# Side-chain edits in a nanobody directed at a bacterial universal stress protein

The target is a bacterial universal stress protein: MENIKHCAVVVRRGQDIWEGTRTALGLAAHNYWAYLFVFDVEVAMNEALEENLEWLEEMECETYSNLQVNEQHGFKHIPLDKLARELKKMDLVIPFGNRTNGKEETDA

The starting nanobody, numbered sequentially rather than by an antibody scheme: QLQLVESGGGLVQAGGSLRLSCTASGSPDIMGWFRQGPGKEREFVAVISLKRGYTYYVDSVKGRFTISRDNAKNTLYLQMNSLKSEDTAVYYCAALRKGQRNFYYWGKGTRVTVSS

Structure prediction before any mutation:
């Protein structure tokens, strides 16, 4: 049995949420354990996003946000400090909407 | 125990079509197709949610392949159109049940060869 990689998708802007859900779905379809983290942005629901979130729920991908308001859309609330600790456990982190000041880390 | 049996593989000329079938002996929640080409790692092709009918495809097959399911017959299909030589692979049916985070159940595969 191979070790299954834990992969986090991190979204910080509303305009990136849909693409973030598609990336998490792609990771789950490739048989990774996929997680979606939405930081500091309230989710604006629409039909396309609702479909992706229902898909993620069926694939048992975990969805988290530091904003409690997003619980109405199925996100688990997680305080920012605990969220940072969860990200340190991931084999891969794919951030949307930001550039790191260091180098970009990829896990091939 | 959930068992998966694929059928429908064969030899087809480039540009042709082929339909794969996979019969399940139980009630999975999500089913999909994967493939392994010569000298390559196994790759995702398509998945379908059996409850809601949502589909998701790898980009290289979008518009050419269609995944579907006959719930009454417990059978998954992959309609493959406009086949290319790079589609040559052993195609595997896979399934998972709710509570599993990965595809746990796999068929033995059916071989598809696309000739130029």

All structures and outcomes described here are computed predictions, and none has been confirmed by experiment.

## S49D + Y56R

Consider first S49D + Y56R, which is predicted to hurt binding severely. In the starting design, the initial template, binder S49 packs against target W55 and hydrogen-bonds to E58, while binder Y56 lies across the target's helical R22, L25, G26 and A29. The variant cannot be placed with confidence. Repulsion is a plausible cause, since aspartate would face target E58 and arginine target R22, but neither edit is tested alone.

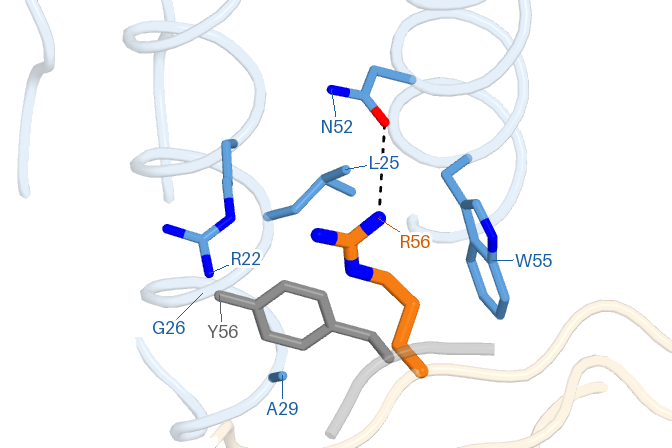
Y56R near target R22, L25, G26 and A29, with the old side chain in gray, the new in orange and target residues in blue. The close-ups each come from a single predicted structure, whose polar contacts are dashed; a bond that most other predictions lack is treated as absent in the text.

## R52G + Y54L

The R52G + Y54L variant appears, in prediction, to bind less strongly than the template. Binder R52 forms a salt bridge with target E54, and binder Y54 hydrogen-bonds to that glutamate while resting against target E51 and W55. No reliable pose emerges for the variant. Neither glycine nor leucine can supply those polar side-chain interactions, which may explain the loss.

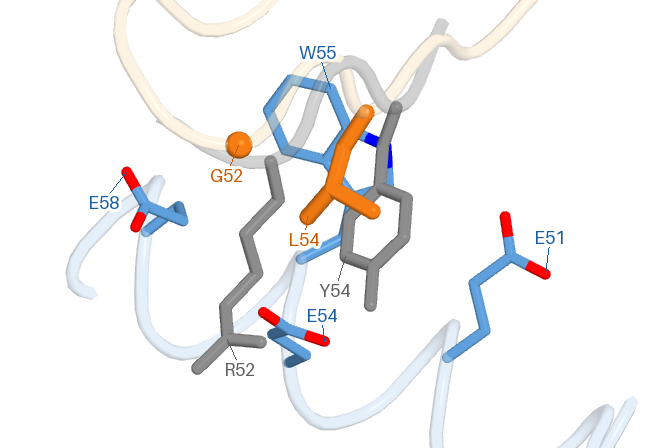
R52G + Y54L beside target E51, E54, W55 and E58.

## R101P

For R101P, the computed consequence for complex formation is essentially none. Binder R101 leans on target W33, hydrogen-bonds to the E60 backbone and pairs with E62. Proline keeps only the W33 contact, while binder L96 newly meets target M59. The polar contacts of R101 seem dispensable in this template, which is retained.

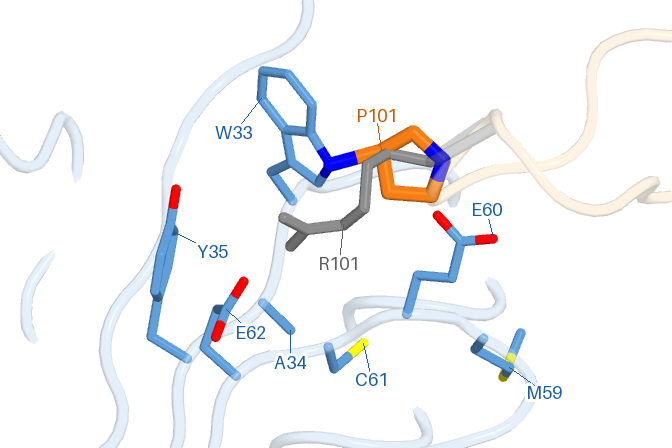
R101P with target W33, M59, E60 and E62.

## I30Y

Carrying I30Y, the binder is expected to bind far worse than the template. Binder I30 nestles among W55, E58 and M59 on a target helix, whereas the tyrosine variant has no dependable placement. A space that suits a compact aliphatic group may be too tight for a phenol ring.

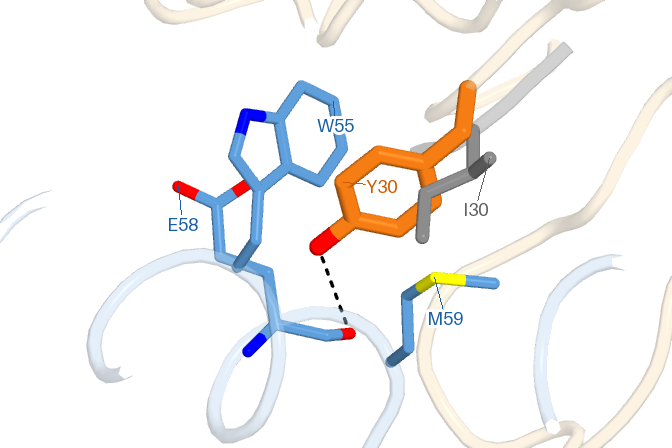
I30Y among target W55, E58 and M59.

## R101L

The R101L edit is roughly neutral for predicted binding and is not adopted. Like proline, leucine keeps the contact with target W33 but gives up the bonds to E60 and E62. In this background, nonpolar contact with the tryptophan apparently suffices.

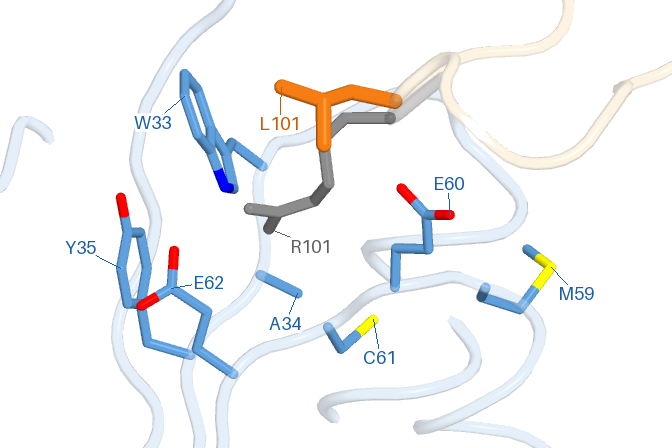
R101L near target W33, E60 and E62.

## V47S + R52H

Next comes V47S + R52H, which hurts modelled binding. In the template, binder V47 touches target W55, and binder R52 reaches target E54 and E58. The variant's pose is too uncertain to read. Serine offers less hydrophobic surface, and histidine is a shorter, mostly uncharged partner for glutamate, so either edit could be responsible.

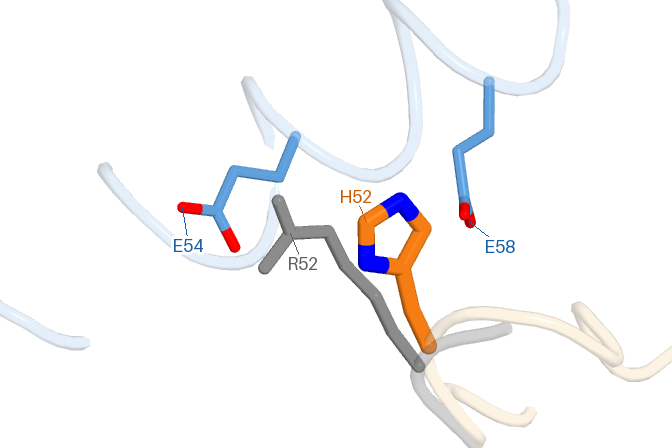
R52H, with the variant laid onto the template's pose, beside target E54 and E58.

## Y54R

The Y54R variant seems, as modelled, to bind about as strongly as the template. Arginine still lies against target E51 and W55 and replaces the hydrogen bond to E54 with a salt bridge, though binder Y56 loses touch with target R22. This acidic patch appears to accept either long hydrogen-bond donor, and the template keeps its tyrosine.

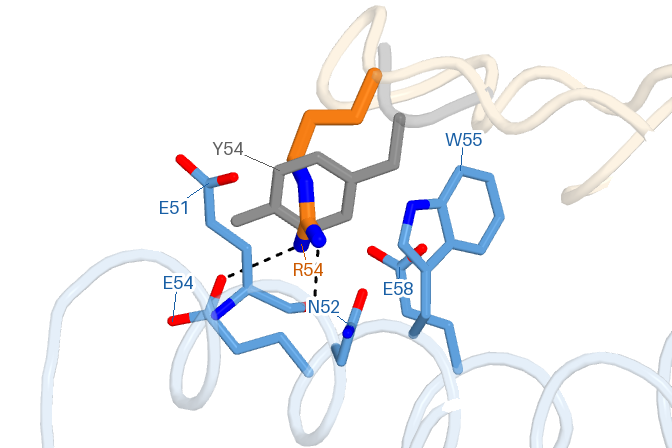
Y54R facing target E51, E54 and W55.

## N102M

With N102M, the predicted result for complex formation is a gain. Binder N102 contacts target I4 and N31. Methionine keeps both and also reaches W33, while binder L96 picks up target M59. A flexible, nonpolar chain probably settles against the tryptophan more readily than a short amide. This variant becomes the template.

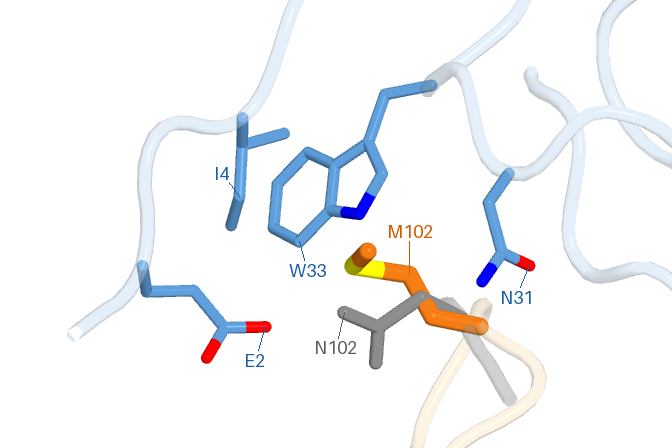
N102M with target I4, N31 and W33.

## L96R

Carrying L96R, the binder is computed to bind better than the template. Leucine simply rests against target M59, whereas arginine preserves that contact and adds a hydrogen bond to the M59 backbone. Carbonyls at the end of a helix are good acceptors for arginine, which may outweigh a lost contact between binder Y56 and target W55. L96R joins N102M in the template.

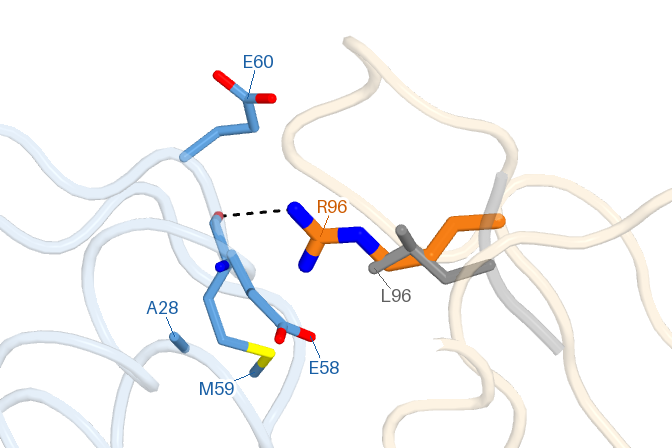
L96R near target A28, E58, M59 and E60.

## R101K + F103Y

The R101K + F103Y pair helps predicted binding, and both edits are carried forward. Lysine retains arginine's contact with target W33, hydrogen bond to the E60 backbone and salt bridge with E62, with less packing against the glutamates. Tyrosine, like phenylalanine, lies against target N31 and bonds to it through the backbone. Elsewhere, binder Y56 gains contact with target A29, and binder T55 loses a backbone hydrogen bond to target W55. These shifts do not clearly explain the gain, and neither edit can be credited alone.

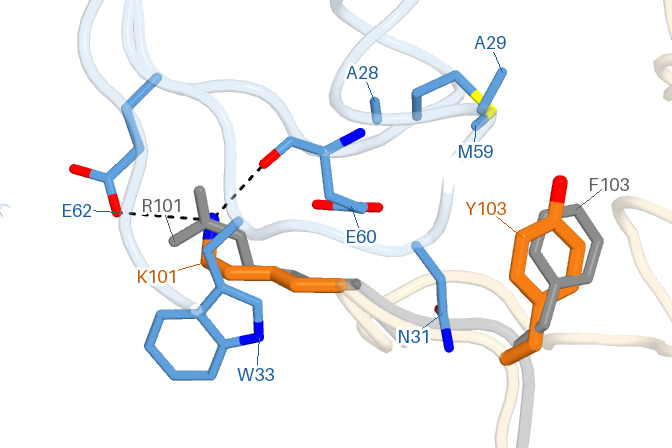
R101K + F103Y with target N31, W33, E60 and E62.

## K101L

Consider now K101L, which is expected to hurt binding greatly. Leucine stays against target W33 but forfeits the E60 hydrogen bond and the E62 salt bridge. Binder F34 also leaves target N31, although binder R96 gains a salt bridge with target E60. Leucine is tolerated here in the starting design, so the value of a positive charge seems to depend on the surrounding loop, which has since changed.

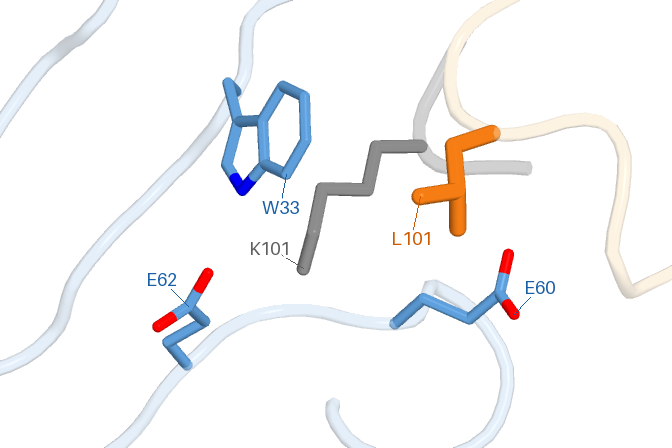
K101L beside target W33, E60 and E62.

## Y103T

The Y103T variant appears by computation to bind less strongly than the template. Tyrosine's packing and backbone hydrogen bond with target N31 disappear, and threonine finds no stable partner. Binder K101 loses its hydrogen bond to target E60, while new contacts, including one from binder R96 to the target A28 backbone, apparently fail to compensate. A short, branched side chain may be unable to hold the loop in place.

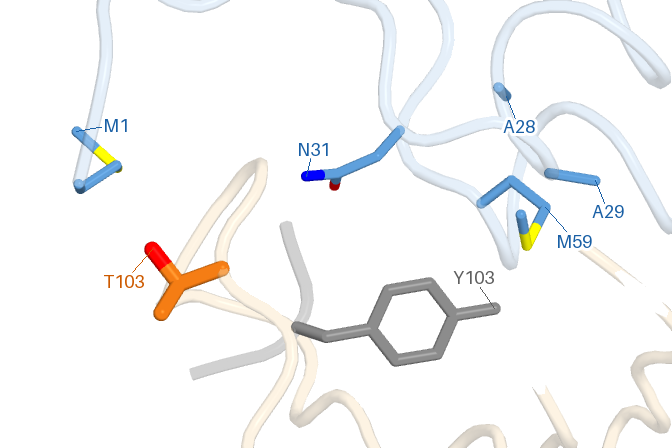
Y103T near target A28, A29 and N31.

## R96Y

For R96Y, the modelled consequence is a large loss of binding. Tyrosine hydrogen-bonds to target E60 but abandons both of arginine's interactions with M59, and binder K62 comes near the like-charged target R22. Since leucine and arginine can both reach target M59, a rigid ring may simply fit this site poorly.

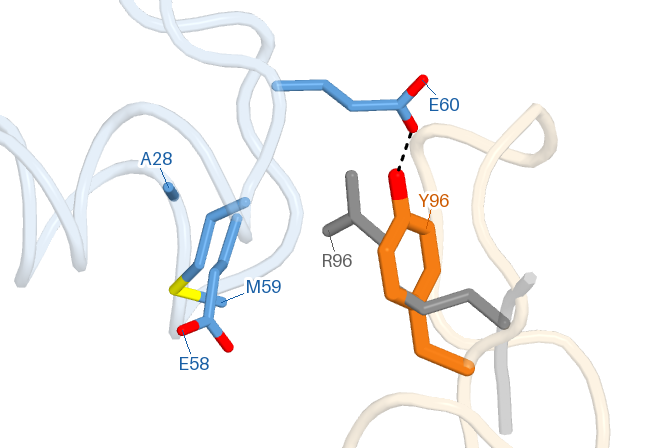
R96Y with target E58, M59 and E60.

## Y56W + Y103E

Carrying Y56W + Y103E, the binder is predicted to bind far worse than the template. Tryptophan keeps target R22, G26 and A29 but misses L25. Glutamate only grazes target N31, where tyrosine packs and bonds, and binder K101 loses its salt bridge with target E62. Extra bulk at position 56 or a negative charge in the loop could each be at fault.

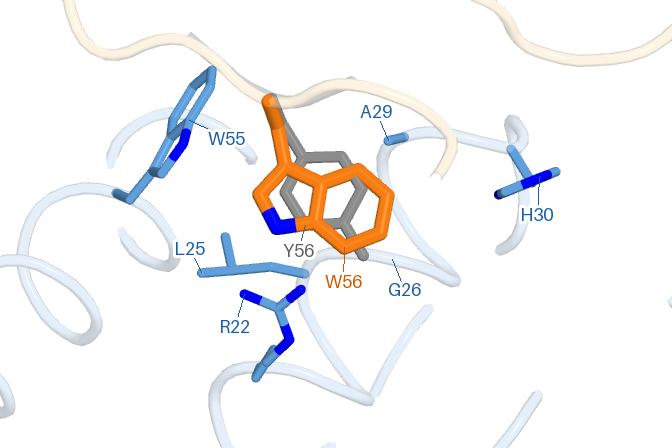
Y56W against target R22, L25, G26 and A29.

## Y103N

The Y103N edit hurts computed binding. Asparagine makes only glancing contact with target N31 and lacks tyrosine's backbone hydrogen bond. Binder Y104 now engages target A29 and N31, while binder Y56 and F34 lose those respective partners. As with threonine, the result suggests that an aromatic ring helps seat this segment.

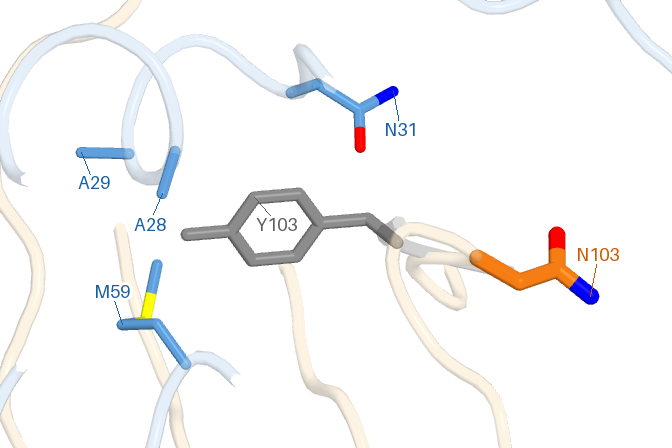
Y103N beside target A28, A29 and N31.

## Y54W + Y56D

Turn to Y54W + Y56D, which weakens predicted binding. Tryptophan contacts target E54 and W55 but loses E51 and the hydrogen bond to E54. Aspartate forms a salt bridge with target R22 in place of tyrosine's broad contact along the helix, and binder R52 disengages from target E58. One new ion pair probably cannot repay these losses, although the two edits' shares are unknown.

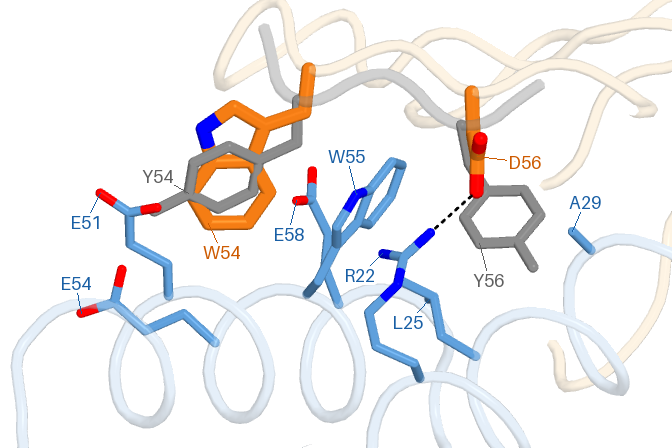
Y54W + Y56D with target R22, L25, E51, E54 and W55.

## M102F

The M102F variant seems, in prediction, to bind less strongly than the template. Phenylalanine touches target I4 in addition to N31 and W33, methionine's partners in this template. However, binder G99 loses its backbone hydrogen bond to target E60, and binder F34 and Y56 each shed a contact. Other contacts appear, so the cause is unclear, but the stiffer ring may displace the loop.

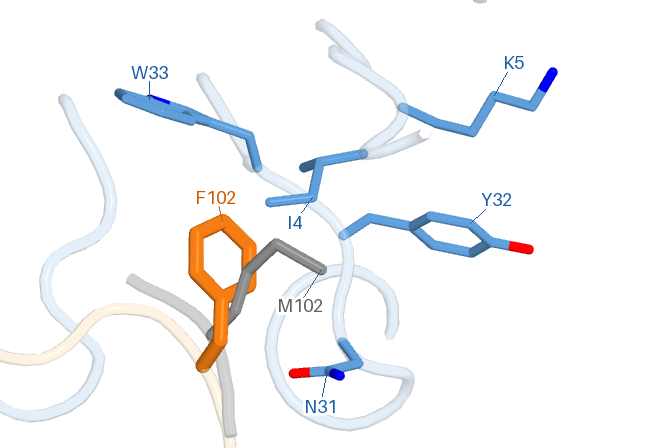
M102F among target I4, N31 and W33.

## K101Y

With K101Y, the expected effect on complex formation is a loss. Tyrosine lies against target W33 and E60 but makes neither lysine's hydrogen bond to the E60 backbone nor its salt bridge with E62. Together with K101L, this suggests that packing alone cannot replace lysine in the edited loop.

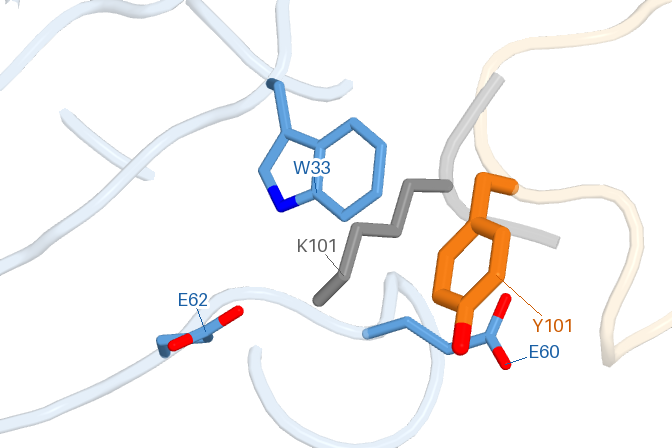
K101Y near target W33, E60 and E62.

## L96R + R101K + N102M + F103Y

The best design carries these four edits and is predicted to bind far better than the starting nanobody, with moderate confidence in its modelled interface.

Its sequence is: QLQLVESGGGLVQAGGSLRLSCTASGSPDIMGWFRQGPGKEREFVAVISLKRGYTYYVDSVKGRFTISRDNAKNTLYLQMNSLKSEDTAVYYCAARRKGQKMYYYWGKGTRVTVSS

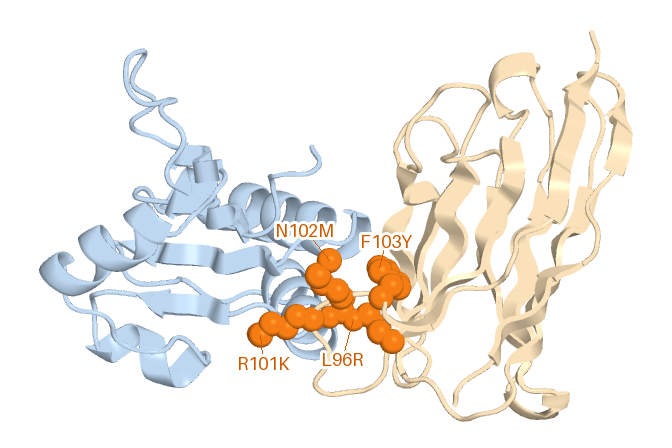
The whole final complex, with the target in pale blue, the binder in pale orange and the side chains of L96R + R101K + N102M + F103Y as orange spheres.

On the target helix bearing W55, the predictions favor compact side chains at binder I30, V47 and S49, with hydrogen-bond donors facing the glutamates: arginine at binder position 52, and tyrosine or arginine at 54. Binder Y56 covers the target helix from R22 to A29, and binder F34 and F44 meet target H30. The preferences at 47, 49, 52 and 56 rest on paired edits, and 34 and 44 are untested.

In the binder's long loop, the predictions favor arginine at 96 for the target M59 backbone, flexible methionine at 102 for target N31 and W33, and an aromatic ring at 103 against target N31. In that setting, lysine at 101 is preferred for pairing with target E62, and it joins binder G99 in hydrogen-bonding to target E60.

The predictions argue against aromatic rings at binder positions 30, 96 and 102, small polar residues at 103, and uncharged residues at 101 in the edited loop. They also discourage giving up broad packing in exchange for an isolated salt bridge.